Mini-ribonuclease 3 is an RNA-processing enzyme from Bacillota. The site addressed here was a mostly helical surface, and the binder was a nanobody. All structures and binding outcomes were predicted by computer, and none was measured.

Target sequence: MVERIVNQQEKAYRLPPLTLAYVGDAVWELAVRHYLVENGETQPRRLHRLAVERVRAKSQADRLRQIREELSDQEREVVRRGRNAKSNSIPRSASVADYRASTGIEALLGYLYLADQKERLNEILQLLLQVEETDKQ

Starting nanobody: DVQLVESGGGLVQAGGSLRLSCAASGFTISDYFTYWGRQAPGKGREWVSGISRKGGSFAYAKSVKGRFTISRDNAKNTLYLQMNNLKPEDTALYYCARPREDSILSYYWGQGTQVTVSS

This is the structural model for those sequences.
């Protein structure tokens, strides 16, 4: 019997970028909701509203620029693949650039999660949460 | 053993200043993203400020921007938070943290140092 050793990082890296972003969207949503609950927000309607505002992609380009310098070459490639991925379900609104930036970030989060890079995932999530609050410094 | 020990808290009047220190042991502080958080009485934890591994990127909560400055001394393996123009709403237990490697959404943090700002 031949036992296969599965390289979790290599397997995650080969996934399609939109598949990574699909997972990463859930990871980011969980991180935002976790953050809001830790901050004392317990009312479900208010929690939902605040979470939606946080996951919105309006300033994701600036977040990506700031976090880009903290990324490894492999991580930057995952982000690039996510930004460049085509989707039939992109909204027709004027937010195409915002959608692509958020898809790049979500692909990175999905990759780190599926590759079981917990420490790095925690670091990136913290950076994203703080950049949202301090984008002018 | 990863350990973070905060100091420098105390009682101060509104408008005053304090400098917090976080001494790290069991790891090299410049190898990790590190940050300050705080928890006011009866409230949840709030992220305050973070500094990147390289020390070139800073982030601040909107409520402290322009008043607080994060910095790091790699030779002393220590993180700092300079707090100026303190307000009563800054009253909290202040702690430093770094990411854990064994679970998601989880961090090592210290016991914290109390900052109390009187009006």
């Amino acid at each position: 019997m031949v036992e296969r050793i599965v390289n979790q990082q290599e397997k995650a890296y080969r996934l399609p970028p939109l598949t990574l972003a699909y997972v990463g969207d859930a990871v980011w949503e969980l991180a935002v909701r976790h953050y809001l609950v830790e901050n004392g927000e317990t009312q479900p309607r208010r929690l939902h509203r605040l979470a939606v505002e946080r996951v919105r992609a309006k300033s994701q380009a600036d977040r990506l620029r700031q976090i880009r310098e903290e990324l490894s070459d492999q991580e930057r490639e995952v982000v690039r693949r996510g930004r460049n991925a085509k989707s039939n379900s992109i909204p027709r609104s004027a937010s195409v650039a915002d959608y692509r930036a958020s898809t790049g970030i979500e692909a990175l989060l999905g990759y780190l999660y599926l590759a079981d890079q917990k420490e790095r995932l925690n670091e990136i999530l913290q950076l994203l949460l703080q950049v949202e609050e301090t984008d002018k410094q | 053993d990863v350990q973070l020990v905060e100091s420098g808290g105390g009682l101060v009047q509104a408008g005053g200043s304090l400098r917090l220190s976080c001494a790290a042991s069991g790891f090299t502080i410049s190898d990790y993203f590190t940050y300050w958080g705080r928890q006011a009485p009866g409230k949840g934890r709030e992220w305050v400020s973070g500094i990147s591994r390289k020390g070139g990127s800073f982030a601040y909560a909107k409520s402290v921007k322009g008043r607080f400055t994060i910095s790091r001394d790699n030779a002393k393996n220590t993180l700092y938070l300079q707090m100026n123009n303190l307000k009563p709403e800054d009253t909290a237990l202040y702690y430093c943290a770094r990411p854990r490697e064994d679970s998601i959404l989880s961090y090592y943090w210290g016991q914290g140092t109390q900052v109390t700002v009187s009006s």

Residues are numbered sequentially along each chain, not by an antibody scheme. Every replacement was made in the parent, the best nanobody so far, and the contact partners named for it belong to the target.

Round 1 combined Gly50Lys in CDR2 with Arg100Trp in CDR3. Gly50 had grazed target Gln130, and Arg100 had made a backbone hydrogen bond to Asn122. The pair was computed to be strongly unfavorable. No reliable binding pose emerged, so the effects of the two larger side chains could not be traced.

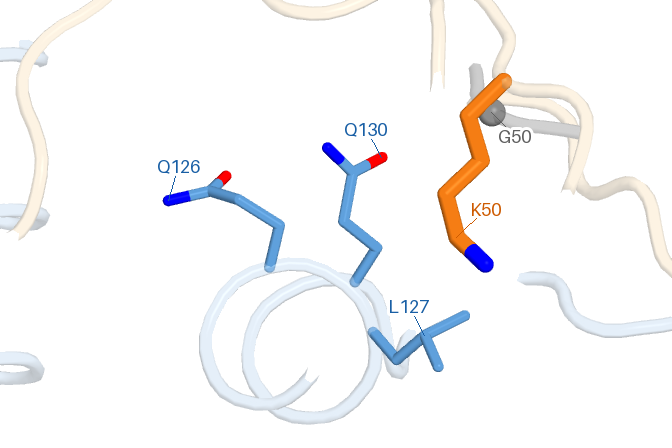
Gly50Lys is shown near target Gln126, Leu127 and Gln130, with the old residue in gray, the new in orange and the target's in blue. These views use one predicted model apiece and draw its polar contacts as dashes; only those that persist from model to model count as bonds in the text.

Round 2 tested Ser57Tyr and Tyr107Arg. Ser57 had hydrogen-bonded to target Glu70, while Tyr107 had packed against and hydrogen-bonded to Asn122 and Gln126. This too was computed to be highly unfavorable. The nanobody could not be placed with confidence, leaving the cause open.

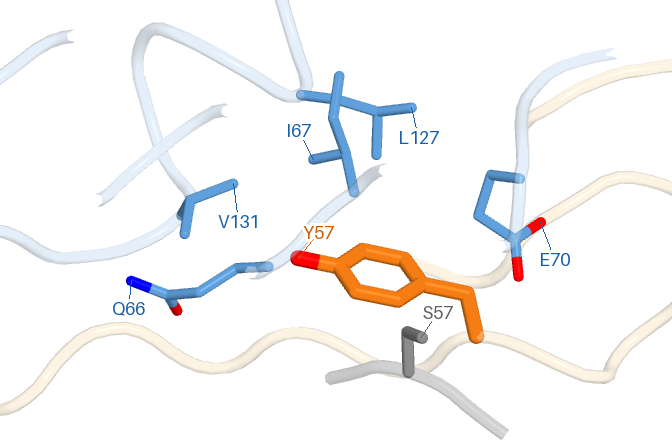
Ser57Tyr is shown with target Gln66, Ile67, Glu70, Leu127 and Val131.

Round 3 introduced Ser103Glu and Ile104Val in CDR3. The Ser103 backbone had bonded to target Asn122, and Ile104 had rested against Tyr113, Lys118 and Leu121. The change was computed to be strongly favorable, and the variant became the parent. Both positions kept their partners, while binder Trp47 gained a hydrogen bond to target Tyr35 and binder Arg53 lost its salt bridge to Glu119. These contacts did not explain so large a gain.

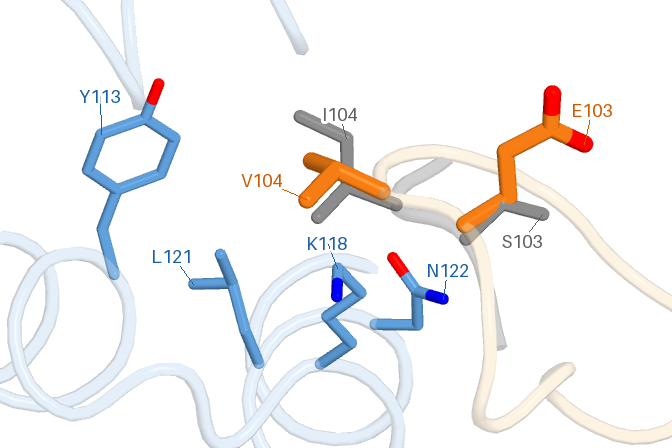
Ile104Val and Ser103Glu appear with target Tyr113, Lys118, Leu121 and Asn122.

In round 4, Val104Ile restored the larger residue against target Tyr113, Lys118 and Leu121, and Ser106Gly replaced a serine whose backbone bonded to Asn122. The result was computed to be markedly unfavorable. Ile104 kept the same partners, but Gly106 scarcely reached Asn122, and binder Trp47 and Ser57 lost hydrogen bonds. The pair may have shifted how the nanobody sat.

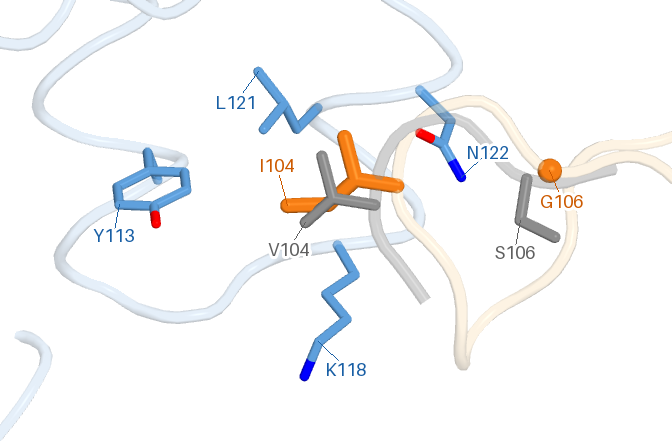
Val104Ile and Ser106Gly appear with target Tyr113, Lys118, Leu121 and Asn122.

Round 5 paired Phe33Tyr in CDR1 with Ser57Pro. Phe33 had lain against target Glu123, Gln126, Leu127 and Gln130, and Ser57 had bonded to Glu70. The computed effect was neutral, and the parent was kept. Tyr33 added a hydrogen bond to Gln130, whereas Pro57 made no lasting contact. Gains and losses may have cancelled, or each may have mattered little.

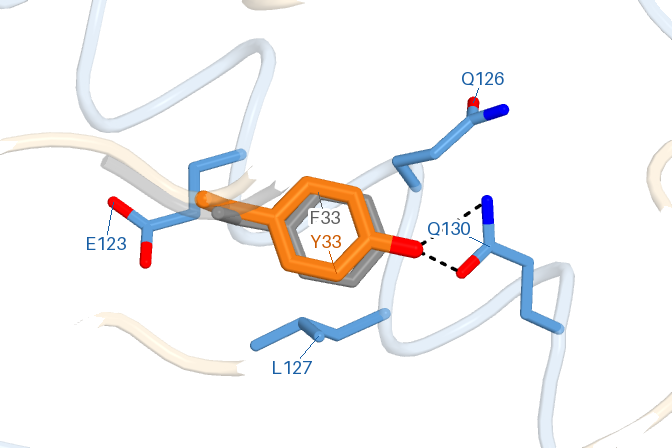
Phe33Tyr is shown with target Glu123, Gln126, Leu127 and Gln130.

Round 6 made Tyr32Gly and Tyr107Lys, removing one ring from target Glu119 and another from Asn122 and Gln126. Together they were computed to be very unfavorable. No dependable pose was found, so lost aromatic packing was only a possible cause.

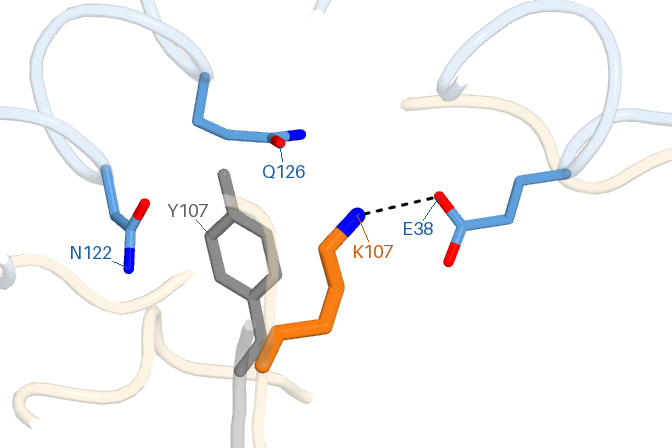
Tyr107Lys is shown near target Glu38, Asn122 and Gln126.

Round 7 combined Tyr32His with Ser106Gly. Tyr32 had leaned on target Glu119, and the Ser106 backbone had bonded to Asn122. The pair was computed to be favorable and was carried forward. His32 hydrogen-bonded to Glu119, and Gly106 this time kept the backbone bond. Binder Phe58 gained packing on Leu127 and Val131, although Ser57 lost its bond to Glu70. A hydrogen-bond donor plausibly suited the Glu119 carboxylate, but neither replacement was tested alone.

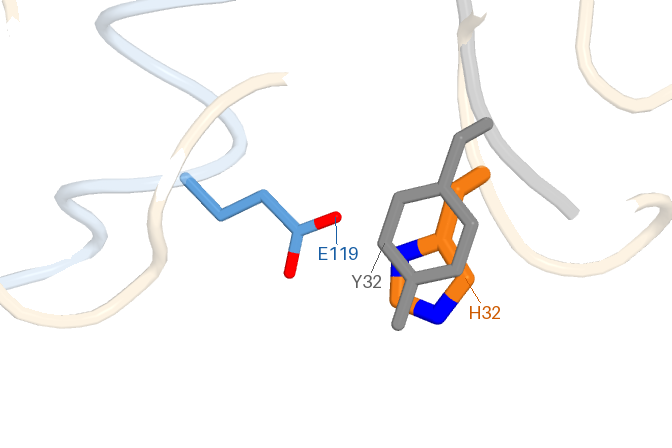
Tyr32His is shown beside target Glu119.

Round 8 tested Asp102Gly and Leu105Phe. Asp102 had only brushed target Lys118, while Leu105 had packed against Leu30, Ala31 and His34 and bonded through its backbone to Asn122. The variant was computed to be strongly unfavorable. Phe105 kept these contacts and reached Leu125, but binder Val104 lost Tyr113. The ring may have crowded its neighbor, or the glycine may have loosened the loop.

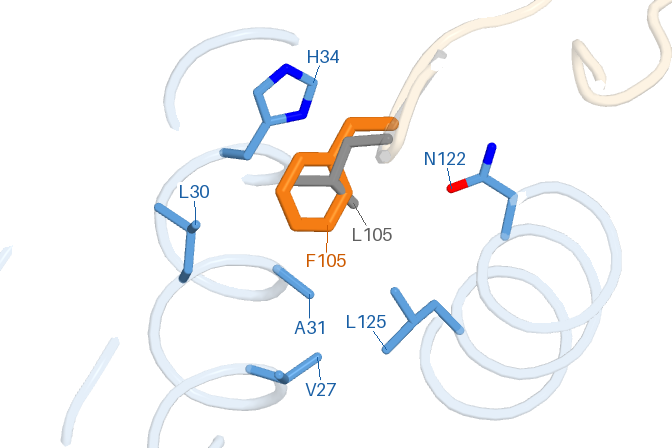
Leu105Phe appears among target Leu30, Ala31, His34, Asn122 and Leu125.

Round 9 brought Ser57Pro and Tyr107Phe. Ser57 by now had no stable partner, and Tyr107 lay against target Asn122 and hydrogen-bonded to its backbone. Predicted binding was essentially unchanged, so the parent stood. Pro57 remained out of contact, and Phe107 packed against Gln126 instead. The hydroxyl therefore seemed dispensable when the benzene ring was retained.

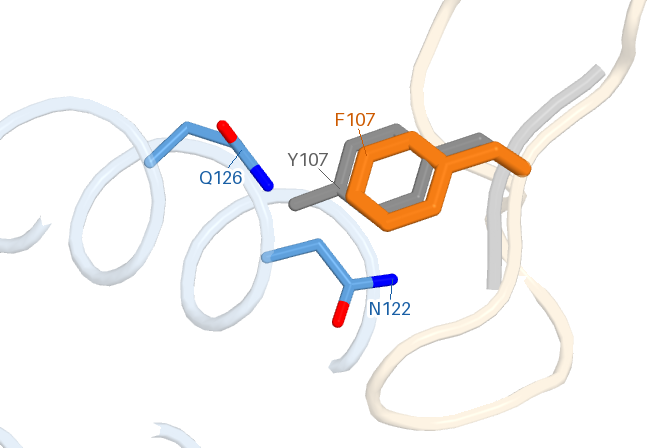
Tyr107Phe is shown with target Asn122 and Gln126.

In round 10, Phe58Thr removed the ring covering target Leu127 and Val131, and Val104Met lengthened the side chain facing Tyr113, Lys118 and Leu121. The outcome was computed to be highly unfavorable. Thr58 held no steady contact, and Met104 traded Lys118 for Val27. Lost hydrophobic burial at 58, a poorer fit at 104, or both could have been responsible.

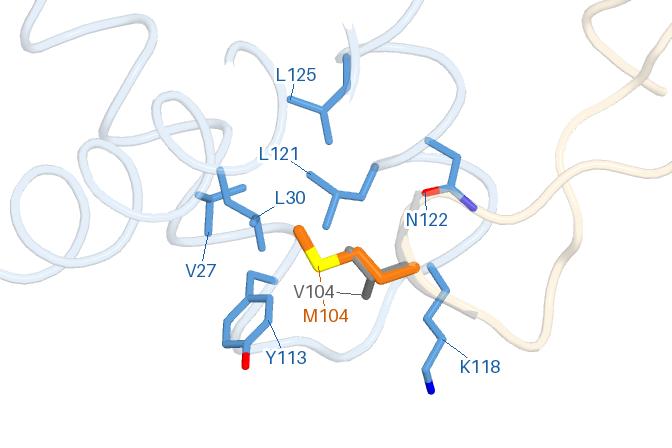
Val104Met appears among target Val27, Tyr113, Lys118 and Leu121.

Round 11 joined Phe33Tyr to Arg53Lys. Phe33 had contacted target Glu123, Gln126 and Leu127, and Arg53 had formed a salt bridge with Glu123 near the like-charged Arg120. This pair was computed to be unfavorable. Lys53 kept both relationships and Tyr33 again bonded to Gln130, but binder Trp47 lost Gln126 and binder Phe58 lost Val131. The added bond apparently did not offset the other changes.

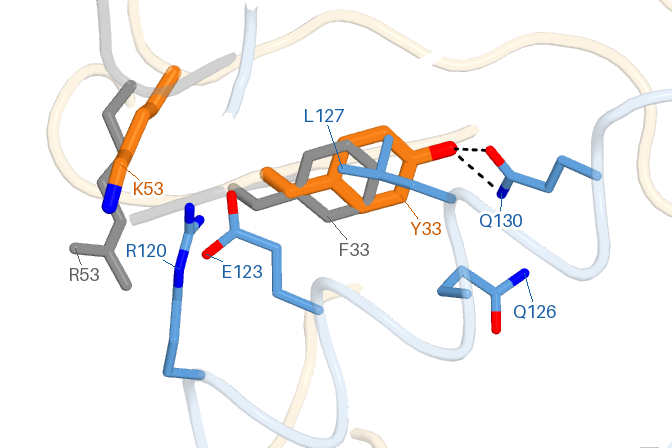
Phe33Tyr and Arg53Lys appear with target Arg120, Glu123, Gln126, Leu127 and Gln130.

Round 12 made Pro99Arg and Leu105Gln. Pro99 had sat against target Asn122 and Glu123, and Leu105 against Leu30, Ala31 and His34. The replacements were computed to be very unfavorable, and no trustworthy pose resulted. Losing proline's rigidity or putting an amide on a largely nonpolar patch might each have been costly.

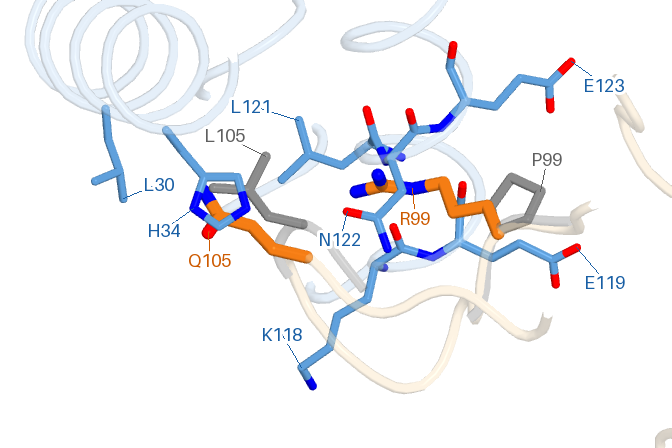
Leu105Gln and Pro99Arg are laid onto the parent's pose near target Leu30, His34, Asn122 and Glu123.

Round 13 combined Ser52Asn with Val104Ile. Ser52 had been in marginal contact with target Glu70, and Val104 had packed against Tyr113, Lys118 and Leu121. The combination was computed to be neutral and was not adopted. Asn52 packed against and hydrogen-bonded to Glu70, Ile104 kept valine's partners, and binder Phe58 lost Val131. Isoleucine was presumably either tolerated here or offset by the new bond.

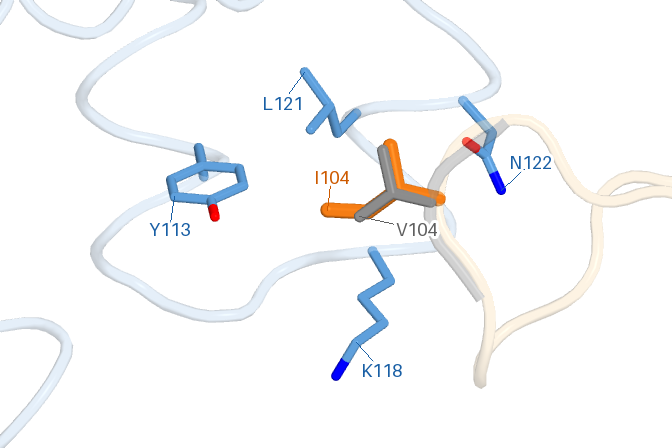
Val104Ile is shown with target Tyr113, Lys118, Leu121 and Asn122.

Round 14 tested Arg98His and Tyr107His. Arg98 had formed a salt bridge with target Glu119, and Tyr107 had packed against and bonded to Asn122. The change was computed to be strongly unfavorable. His98 hardly reached Glu119, and His107 only grazed Gln126. The histidines were probably too short to preserve the original interactions.

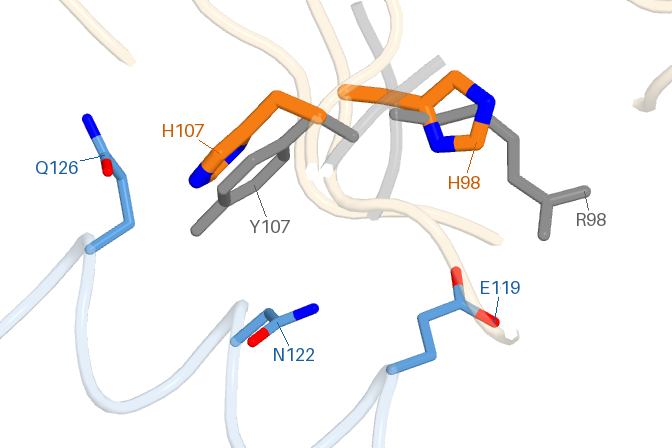
Tyr107His and Arg98His appear with target Glu119, Asn122 and Gln126.

Round 15 paired Arg100Gln with Leu105Phe. Both old residues had made backbone bonds to target Asn122, and Leu105 had also contacted Leu30, Ala31 and His34. The pair was computed to be unfavorable. All these contacts persisted and Phe105 added Leu125, so they offered no clear explanation. Taken with round 8, the result suggested that phenylalanine fitted less well than leucine.

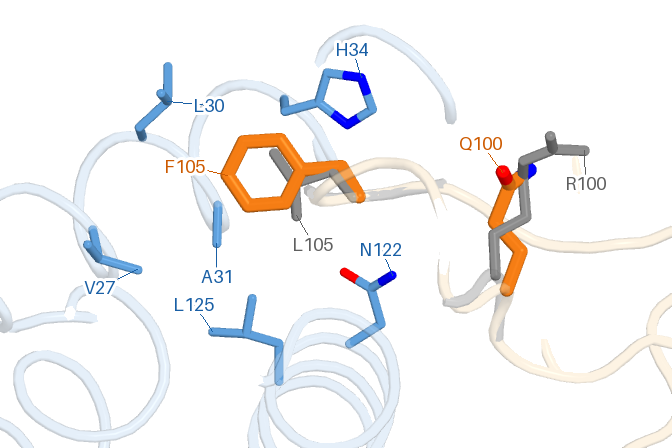
Leu105Phe and Arg100Gln appear with target Leu30, Ala31, His34, Asn122 and Leu125.

In round 16, Val104Leu and Leu105Val swapped neighboring side chains, the first facing target Tyr113, Lys118 and Leu121 and the second Leu30, Ala31 and His34. The swap was computed to be markedly unfavorable. Leu104 left Lys118 and took up Leu30, which Val105 no longer reached. Since composition was unchanged, shape at each position likely mattered beyond hydrophobicity alone.

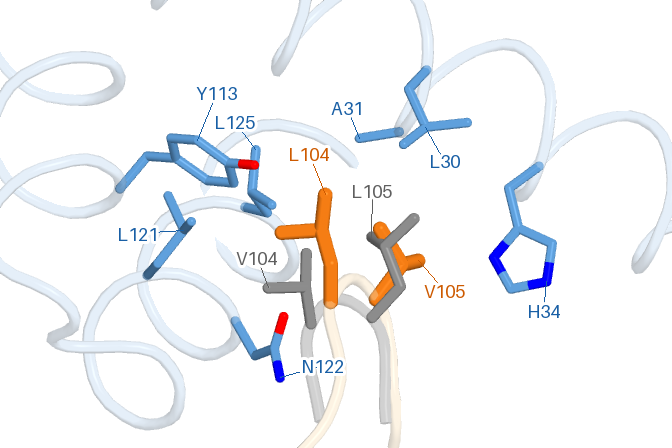
Leu105Val and Val104Leu appear with target Leu30, Ala31, His34, Tyr113 and Leu121.

The best design was that of round 7, carrying Tyr32His, Ser103Glu, Ile104Val and Ser106Gly. Its predicted binding was far more favorable than that of the starting nanobody, and its interface was modelled with confidence.

Final nanobody: DVQLVESGGGLVQAGGSLRLSCAASGFTISDHFTYWGRQAPGKGREWVSGISRKGGSFAYAKSVKGRFTISRDNAKNTLYLQMNNLKPEDTALYYCARPREDEVLGYYWGQGTQVTVSS

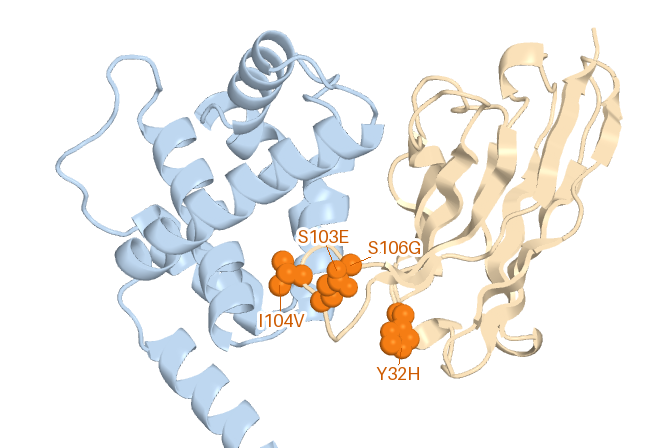
The final complex is shown with the target in pale blue, the binder in pale orange and the side chains that differ from the start as orange spheres.

Overall, the predictions favored a CDR3 that gripped target Asn122 through backbone hydrogen bonds from binder positions 100, 103, 105 and 106. This loop did best with a compact valine at 104 against Tyr113, Lys118 and Leu121, leucine at 105 against Leu30, Ala31 and His34, and tyrosine or phenylalanine at 107. Around it, binder His32, Arg98 and Arg53 offered a hydrogen bond and positive charges to target Glu119 and Glu123, while the aromatic binder residues Phe33, Trp47 and Phe58 covered Gln126, Leu127, Gln130 and Val131.

The predictions disfavored variants with an aromatic, shorter or polar residue at 105, methionine or leucine at 104, or arginine, lysine or histidine at 107, as well as those lacking Phe58, Arg98 or Pro99. Variants with extra hydrogen bonds to target Glu70 or Gln130 brought no net gain. Because replacements always came in pairs, these preferences for single positions remain inferences.